Designing a minibinder for a Pseudanabaena DUF29 domain-containing protein

Target sequence: MSEKSLYDRDFTAWAKLTTQQLKDKNFEHLDLENLIDEVESLIYEQKKWIRESLIKILTYAMKRLYLDIPERFHDWELYILRGQQQLESDVSDNASILEYWDELFDNAWKIVLIRLEYDFKTDEEFDRHPYPKTWQLSKDFEFLVTDDFFKK

Starting minibinder: RVLSKEELIELIRAFISDAQQADNPDDAKFFLDQAKDFAADVGLANDPEVQELVRRNFEEVMQAFAEQ

The predicted pose of the binder on its target:
Amino acid sequence: MSEKSLYDRDFTAWAKLTTQQLKDKNFEHLDLENLIDEVESLIYEQKKWIRESLIKILTYAMKRLYLDIPERFHDWELYILRGQQQLESDVSDNASILEYWDELFDNAWKIVLIRLEYDFKTDEEFDRHPYPKTWQLSKDFEFLVTDDFFKK
Amino acid sequence: RVLSKEELIELIRAFISDAQQADNPDDAKFFLDQAKDFAADVGLANDPEVQELVRRNFEEVMQAFAEQ
Repeated sequence: MSEKSLYDRDFTAWAKLTTQQLKDKNFEHLDLENLIDEVESLIYEQKKWIRESLIKILTYAMKRLYLDIPERFHDWELYILRGQQQLESDVSDNASILEYWDELFDNAWKIVLIRLEYDFKTDEEFDRHPYPKTWQLSKDFEFLVTDDFFKK
Repeated sequence: RVLSKEELIELIRAFISDAQQADNPDDAKFFLDQAKDFAADVGLANDPEVQELVRRNFEEVMQAFAEQ
């Protein structure tokens, strides 16, 4: 009966063995395929964090721009600012991730549209407010981390 | 307002459609994970119909990339 590799049976043991092999420069039995996969997953996690920050910024910017509910403005602006702080942290010492920026923005925007559709259909305060289905402002990273960009 | 289960499933299918149109498997996985997160947010994480919908489409989308 074929068995699962150490990677699949005991990830911590695999990671310890692989680390020691690398420290010893003992490459003969290195599980190269799984090591490559693990390194690639680091980029996926970085992309995930940026997309999550973008979803937060864009969701609350859309509410702030198109819902005339002034008692909510402070909270929405706070959520935008928190998203901006996280986005700047995600890119800090990580500038190469910006080569994916157009992809990350477009992916985030698709999620925002679906989530806004739910929010606008279900929240009594939002009551079918019209809002555009395309992003109306700059998509640039530098613009989206600009303080109060949603007031311009 | 309360959306019907059918209306909620329509929104879940929008996430799946985005996964089906993704340019690479990592983006497809992102959209499928978002479908799962949305289903949980709206109380359908344990609904058998929704679980099967997401599971089946995850398999189909990932298999399509593996064949490329």

Every structure and outcome here comes from computational prediction, and none is measured in an assay.

Q: Phe30, in the binder's second helix, packs against the target's Arg51, Asn107 and Ile111. What does Phe30→Met do?

A: Predicted affinity falls sharply, so the starting sequence remains the working design. The mutant has no reliable placement on the target. Methionine is hydrophobic too, but a flexible chain probably cannot supply the broad, flat surface of a ring.

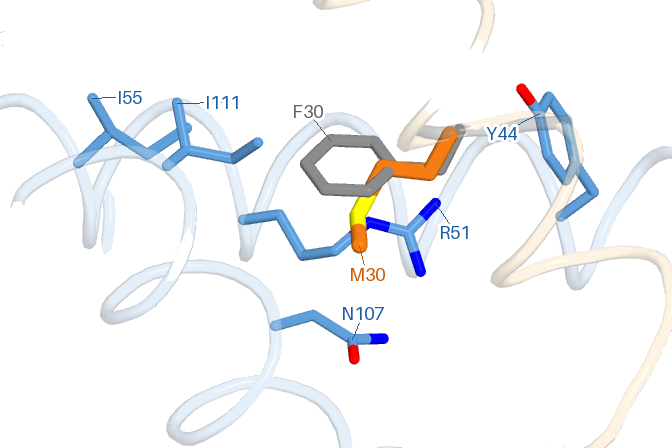
Phe30→Met on the earlier pose, near target Arg51, Asn107 and Ile111, with the old side chain gray, the new one orange and target residues blue. These views use one predicted model apiece and draw its polar contacts as dashes; the text goes by what most predictions agree on, which may be fewer bonds.

Q: Further along that helix, Phe38 lies against the target's Arg115 and Tyr118. How does Phe38→Tyr fare?

A: It ranks far lower and is dropped. No dependable complex emerges, although only a hydroxyl is added. That group may lack room, or be buried without a hydrogen-bond partner.

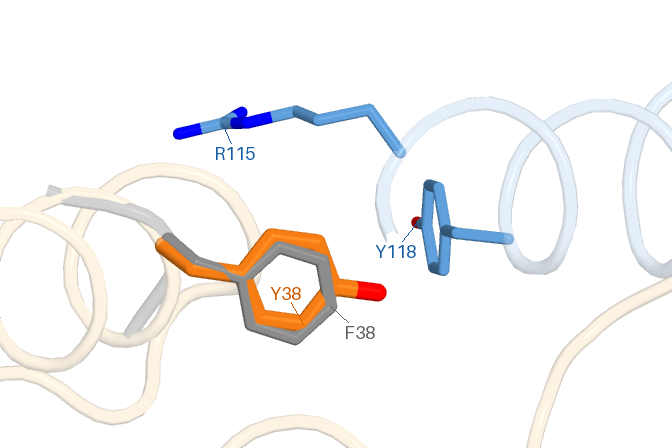
Phe38→Tyr on the earlier pose, with target Arg115 and Tyr118.

Q: Arg1, in the binder's opening loop, forms a backbone-to-backbone hydrogen bond with the target's Thr122. What follows from Arg1→Lys?

A: Predicted affinity rises, and this mutant becomes the working design. Lys1 keeps the hydrogen bond and also packs against Thr122. The charge is unchanged, so the gain may come from a slimmer side chain settling closer to the target.

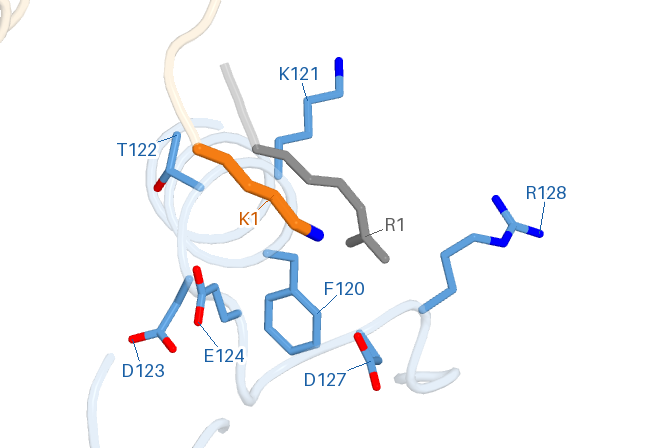
Arg1→Lys, with target Lys121, Thr122, Asp123 and Glu124.

Q: Gln34, in the binder's second helix, rests on the target's Ile111. What is the effect of Gln34→Phe?

A: The mutant scores far below the working design and is set aside. Its position on the target is uncertain. A ring might seem a natural partner for isoleucine, but this spot may lack the space or prefer glutamine's polar tip.

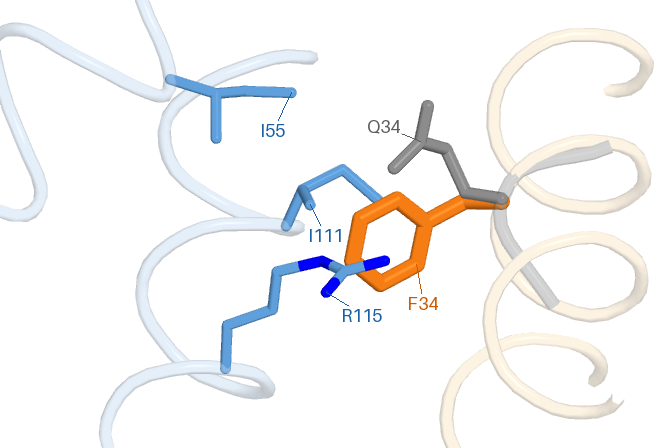
Gln34→Phe on the earlier pose, with target Ile55, Ile111 and Arg115.

Q: The binder's Phe31, also in the second helix, contacts the target's Asn107, Lys110 and Ile111. How does Phe31→Met compare?

A: It is predicted to bind more weakly, so Phe31 stays. Met31 touches the same residues, but contacts elsewhere shift. The binder's Asp26 gains a salt bridge to target Lys47, its Asp27 now packs on target Asn107, and its Phe30 trades Asn107 for target Lys48. Meanwhile, binder Leu3 loses target Lys121, and binder Asp33 loses a hydrogen bond to target Tyr44. The ring may help hold the binder in a better orientation.

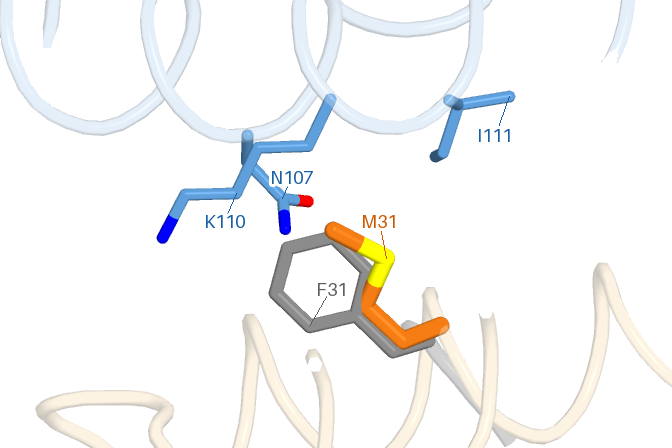
Phe31→Met, with target Asn107, Lys110 and Ile111.

Q: In the binder's second helix, Asp27 forms a salt bridge with the target's Arg51 and a hydrogen bond with Asn107, while lying against the similarly charged Glu103. What happens with Asp27→Met?

A: The modelled interface deteriorates badly, and Asp27 is retained. Met27 only grazes Asn107. Losing the salt bridge and hydrogen bond apparently costs much more than is gained by easing any repulsion from Glu103.

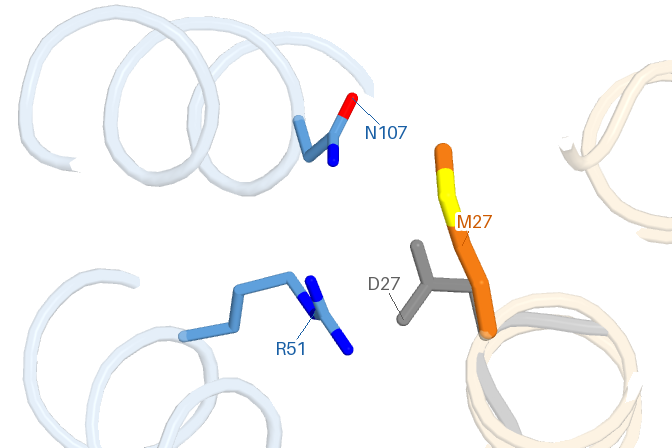
Asp27→Met, with the old binder laid onto the new pose, beside target Arg51 and Asn107.

Q: The binder's Phe30 still meets the target's Arg51, Asn107 and Ile111. Where does Phe30→Val rank?

A: It ranks far lower, leaving the working design unchanged. The prediction settles on no convincing arrangement. Valine is probably too short to span these residues, and its branching near the backbone is less suited to a helix.

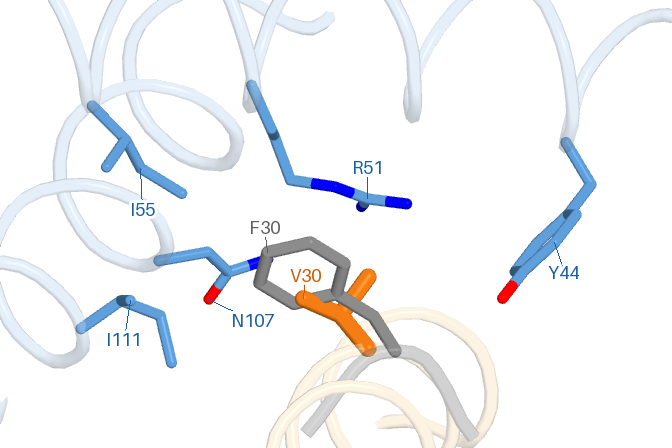
Phe30→Val on the earlier pose, with target Arg51, Asn107 and Ile111.

Q: Isoleucine is one carbon larger than valine. How does Phe30→Ile do against the same target residues?

A: Predicted affinity again falls steeply, and the replacement is discarded. The docking remains unreliable. Together with methionine and valine, this suggests that hydrophobicity alone is insufficient, perhaps because a ring can lie flat against an arginine such as the target's Arg51.

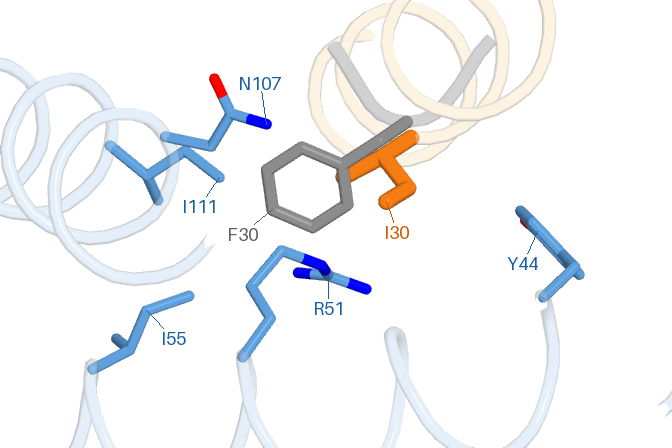
Phe30→Ile, with target Tyr44, Arg51, Ile55, Asn107 and Ile111.

Q: Methionine is close to glutamine in size. What does Gln34→Met do where the binder touches the target's Ile111?

A: The mutant is predicted to bind much more weakly, so Gln34 stays. As with phenylalanine, no trustworthy complex forms. Bulk alone is now a poor explanation. Both replacements remove the polar amide, which may matter, though the contact with Ile111 does not show why.

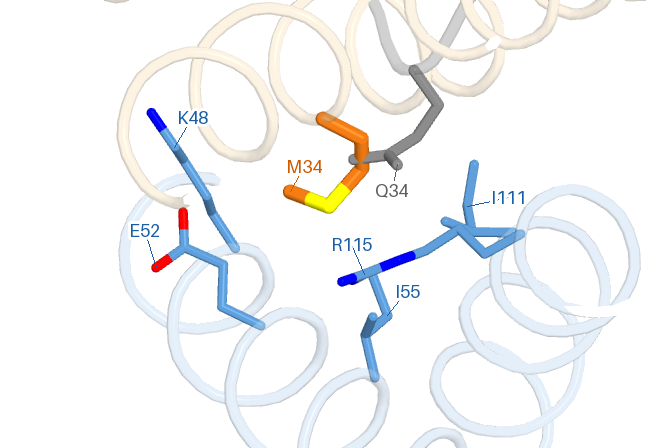
Gln34→Met, with target Lys48, Glu52, Ile55, Ile111 and Arg115.

Q: Asp26, near the start of the binder's second helix, leans on the target's Tyr44. What comes of Asp26→Ser?

A: It scores far below the working design and is not kept. The binder's placement becomes doubtful, which the modest original contact does not explain. Aspartate's charge may matter, since a negative group often stabilizes the beginning of a helix.

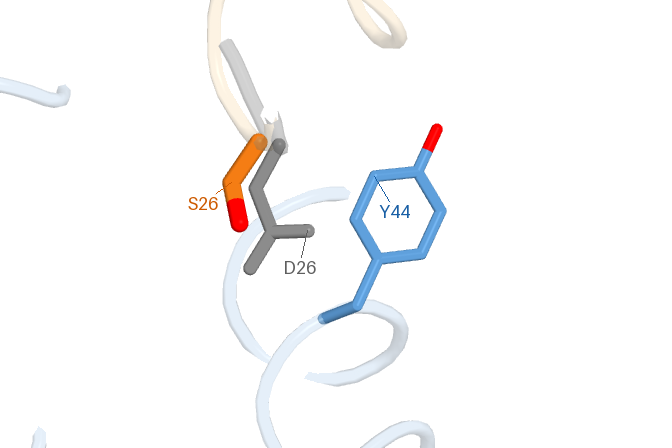
Asp26→Ser on the earlier pose, with target Tyr44.

Q: Ala14, in the binder's first helix, sits against the target's Ile114. How does Ala14→Lys fare?

A: The modelled interface improves, and Lys14 joins Lys1 in the working design. It keeps the Ile114 contact and adds a salt bridge to the target's Glu117. Lysine likely suits this spot because its hydrocarbon stem can cover the isoleucine while its charged tip reaches the acid.

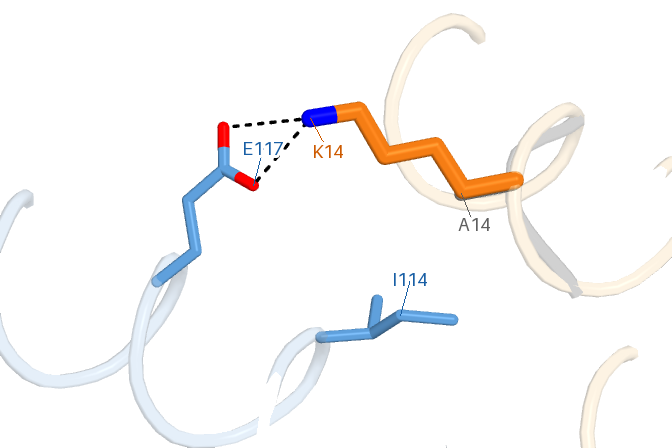
Ala14→Lys, with target Ile114 and Glu117.

Q: With the binder's Lys14 touching the target's Ile114 and pairing with Glu117, what does Lys14→Ile do?

A: Predicted affinity falls a long way, so Lys14 remains. Ile14 still touches Ile114, but the salt bridge disappears, and the binder's Phe38 loses contact with the target's Arg115. Alanine also lacked that bridge, so isoleucine's branched shape may add to the cost by disturbing the fit.

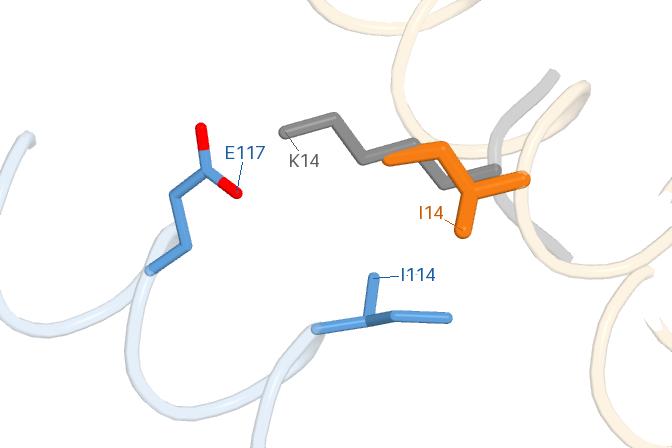
Lys14→Ile, with target Ile114 and Glu117.

Q: Lys29, in the binder's second helix, lies along the target's Tyr44 and hydrogen-bonds to it. What is the result of Lys29→Val?

A: The mutant ranks about level with the working design, which keeps Lys29. Val29 loses the hydrogen bond and hardly reaches Tyr44, suggesting that this contact contributes little.

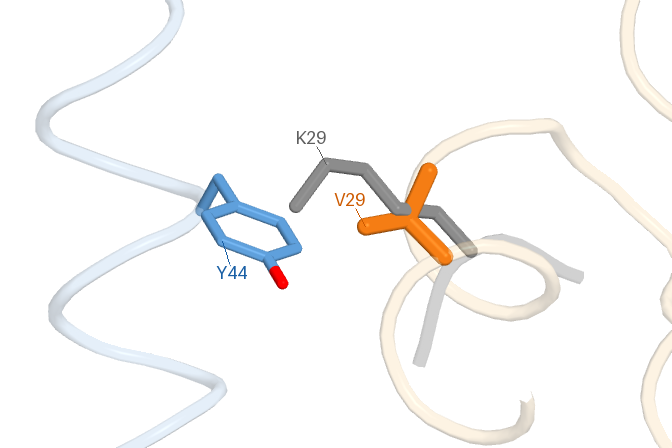
Lys29→Val, with target Tyr44.

Q: Val42, late in the binder's second helix, packs against the target's Tyr118. What does Val42→Ile do?

A: Predicted affinity is essentially unchanged, and Val42 stays. Ile42 meets the same tyrosine, so the extra carbon seems to fit without finding anything new to touch.

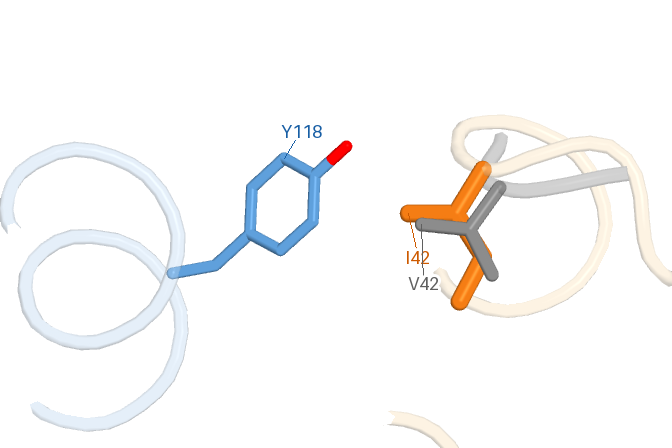
Val42→Ile, with target Tyr118.

Q: The binder's Lys29 offers the target's Tyr44 both packing and a hydrogen bond. How does Lys29→Arg compare?

A: The two score about the same, and the working design stands. Arg29 lies against Tyr44 without the hydrogen bond. Since valine is also tolerated, neither that bond nor a positive charge appears necessary here.

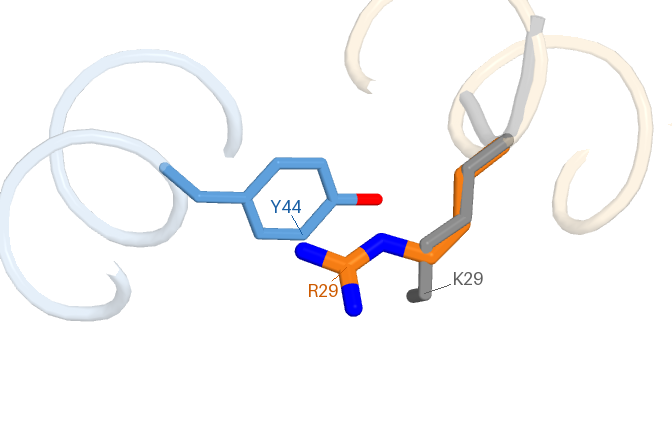
Lys29→Arg, with target Tyr44.

Q: Histidine, like phenylalanine, has a flat ring. What does Phe30→His do where the binder meets the target's Arg51, Asn107 and Ile111?

A: The mutant is predicted to bind far more weakly, and Phe30 is retained. No credible docking is found. Histidine is smaller and more polar, so all the replacements here point to a need for a ring that is both broad and nonpolar.

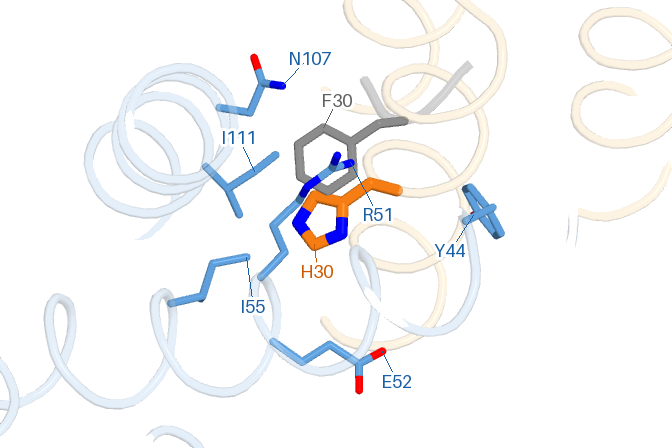
Phe30→His, with target Tyr44, Arg51, Glu52, Ile55, Asn107 and Ile111.

The best design overall carries Arg1→Lys and Ala14→Lys. It ranks higher than the starting minibinder, and its interface is modelled with confidence.

Final minibinder: KVLSKEELIELIRKFISDAQQADNPDDAKFFLDQAKDFAADVGLANDPEVQELVRRNFEEVMQAFAEQ

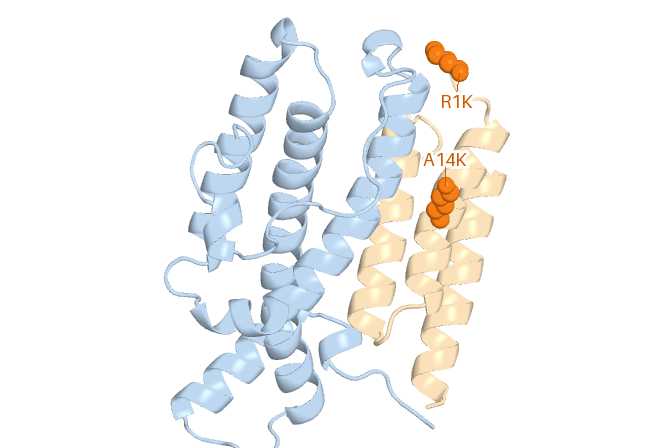
The final complex, with the target pale blue, the binder pale orange and the side chains of Arg1→Lys and Ala14→Lys as orange spheres.

Against this target, the predictions favor nonpolar cover for the helical face bearing Ile111, Ile114 and Tyr118, with phenylalanine at binder positions 30, 31 and 38. The binder's Leu3, Leu8, Leu11 and Phe15 also cover this face, though their importance is untested.

Around that patch, they favor complementary charges: binder Asp27 for target Arg51, and binder Lys14 for target Glu117. Binder Asp41 pairs with target Arg115 but is also untested. Lysine is preferred to arginine at binder position 1, beside target Thr122, and the binder's Asp26 and Gln34 are best kept. Binder position 29 accepts lysine, arginine or valine, and position 42 accepts valine or isoleucine.

The predictions argue against swapping the binder's rings at 30 and 31 for smaller or more flexible side chains, adding a hydroxyl at 38, or putting serine at 26. They also discourage hydrophobic replacements at binder positions 14, 27 and 34, where a charged or polar side chain ranks much higher.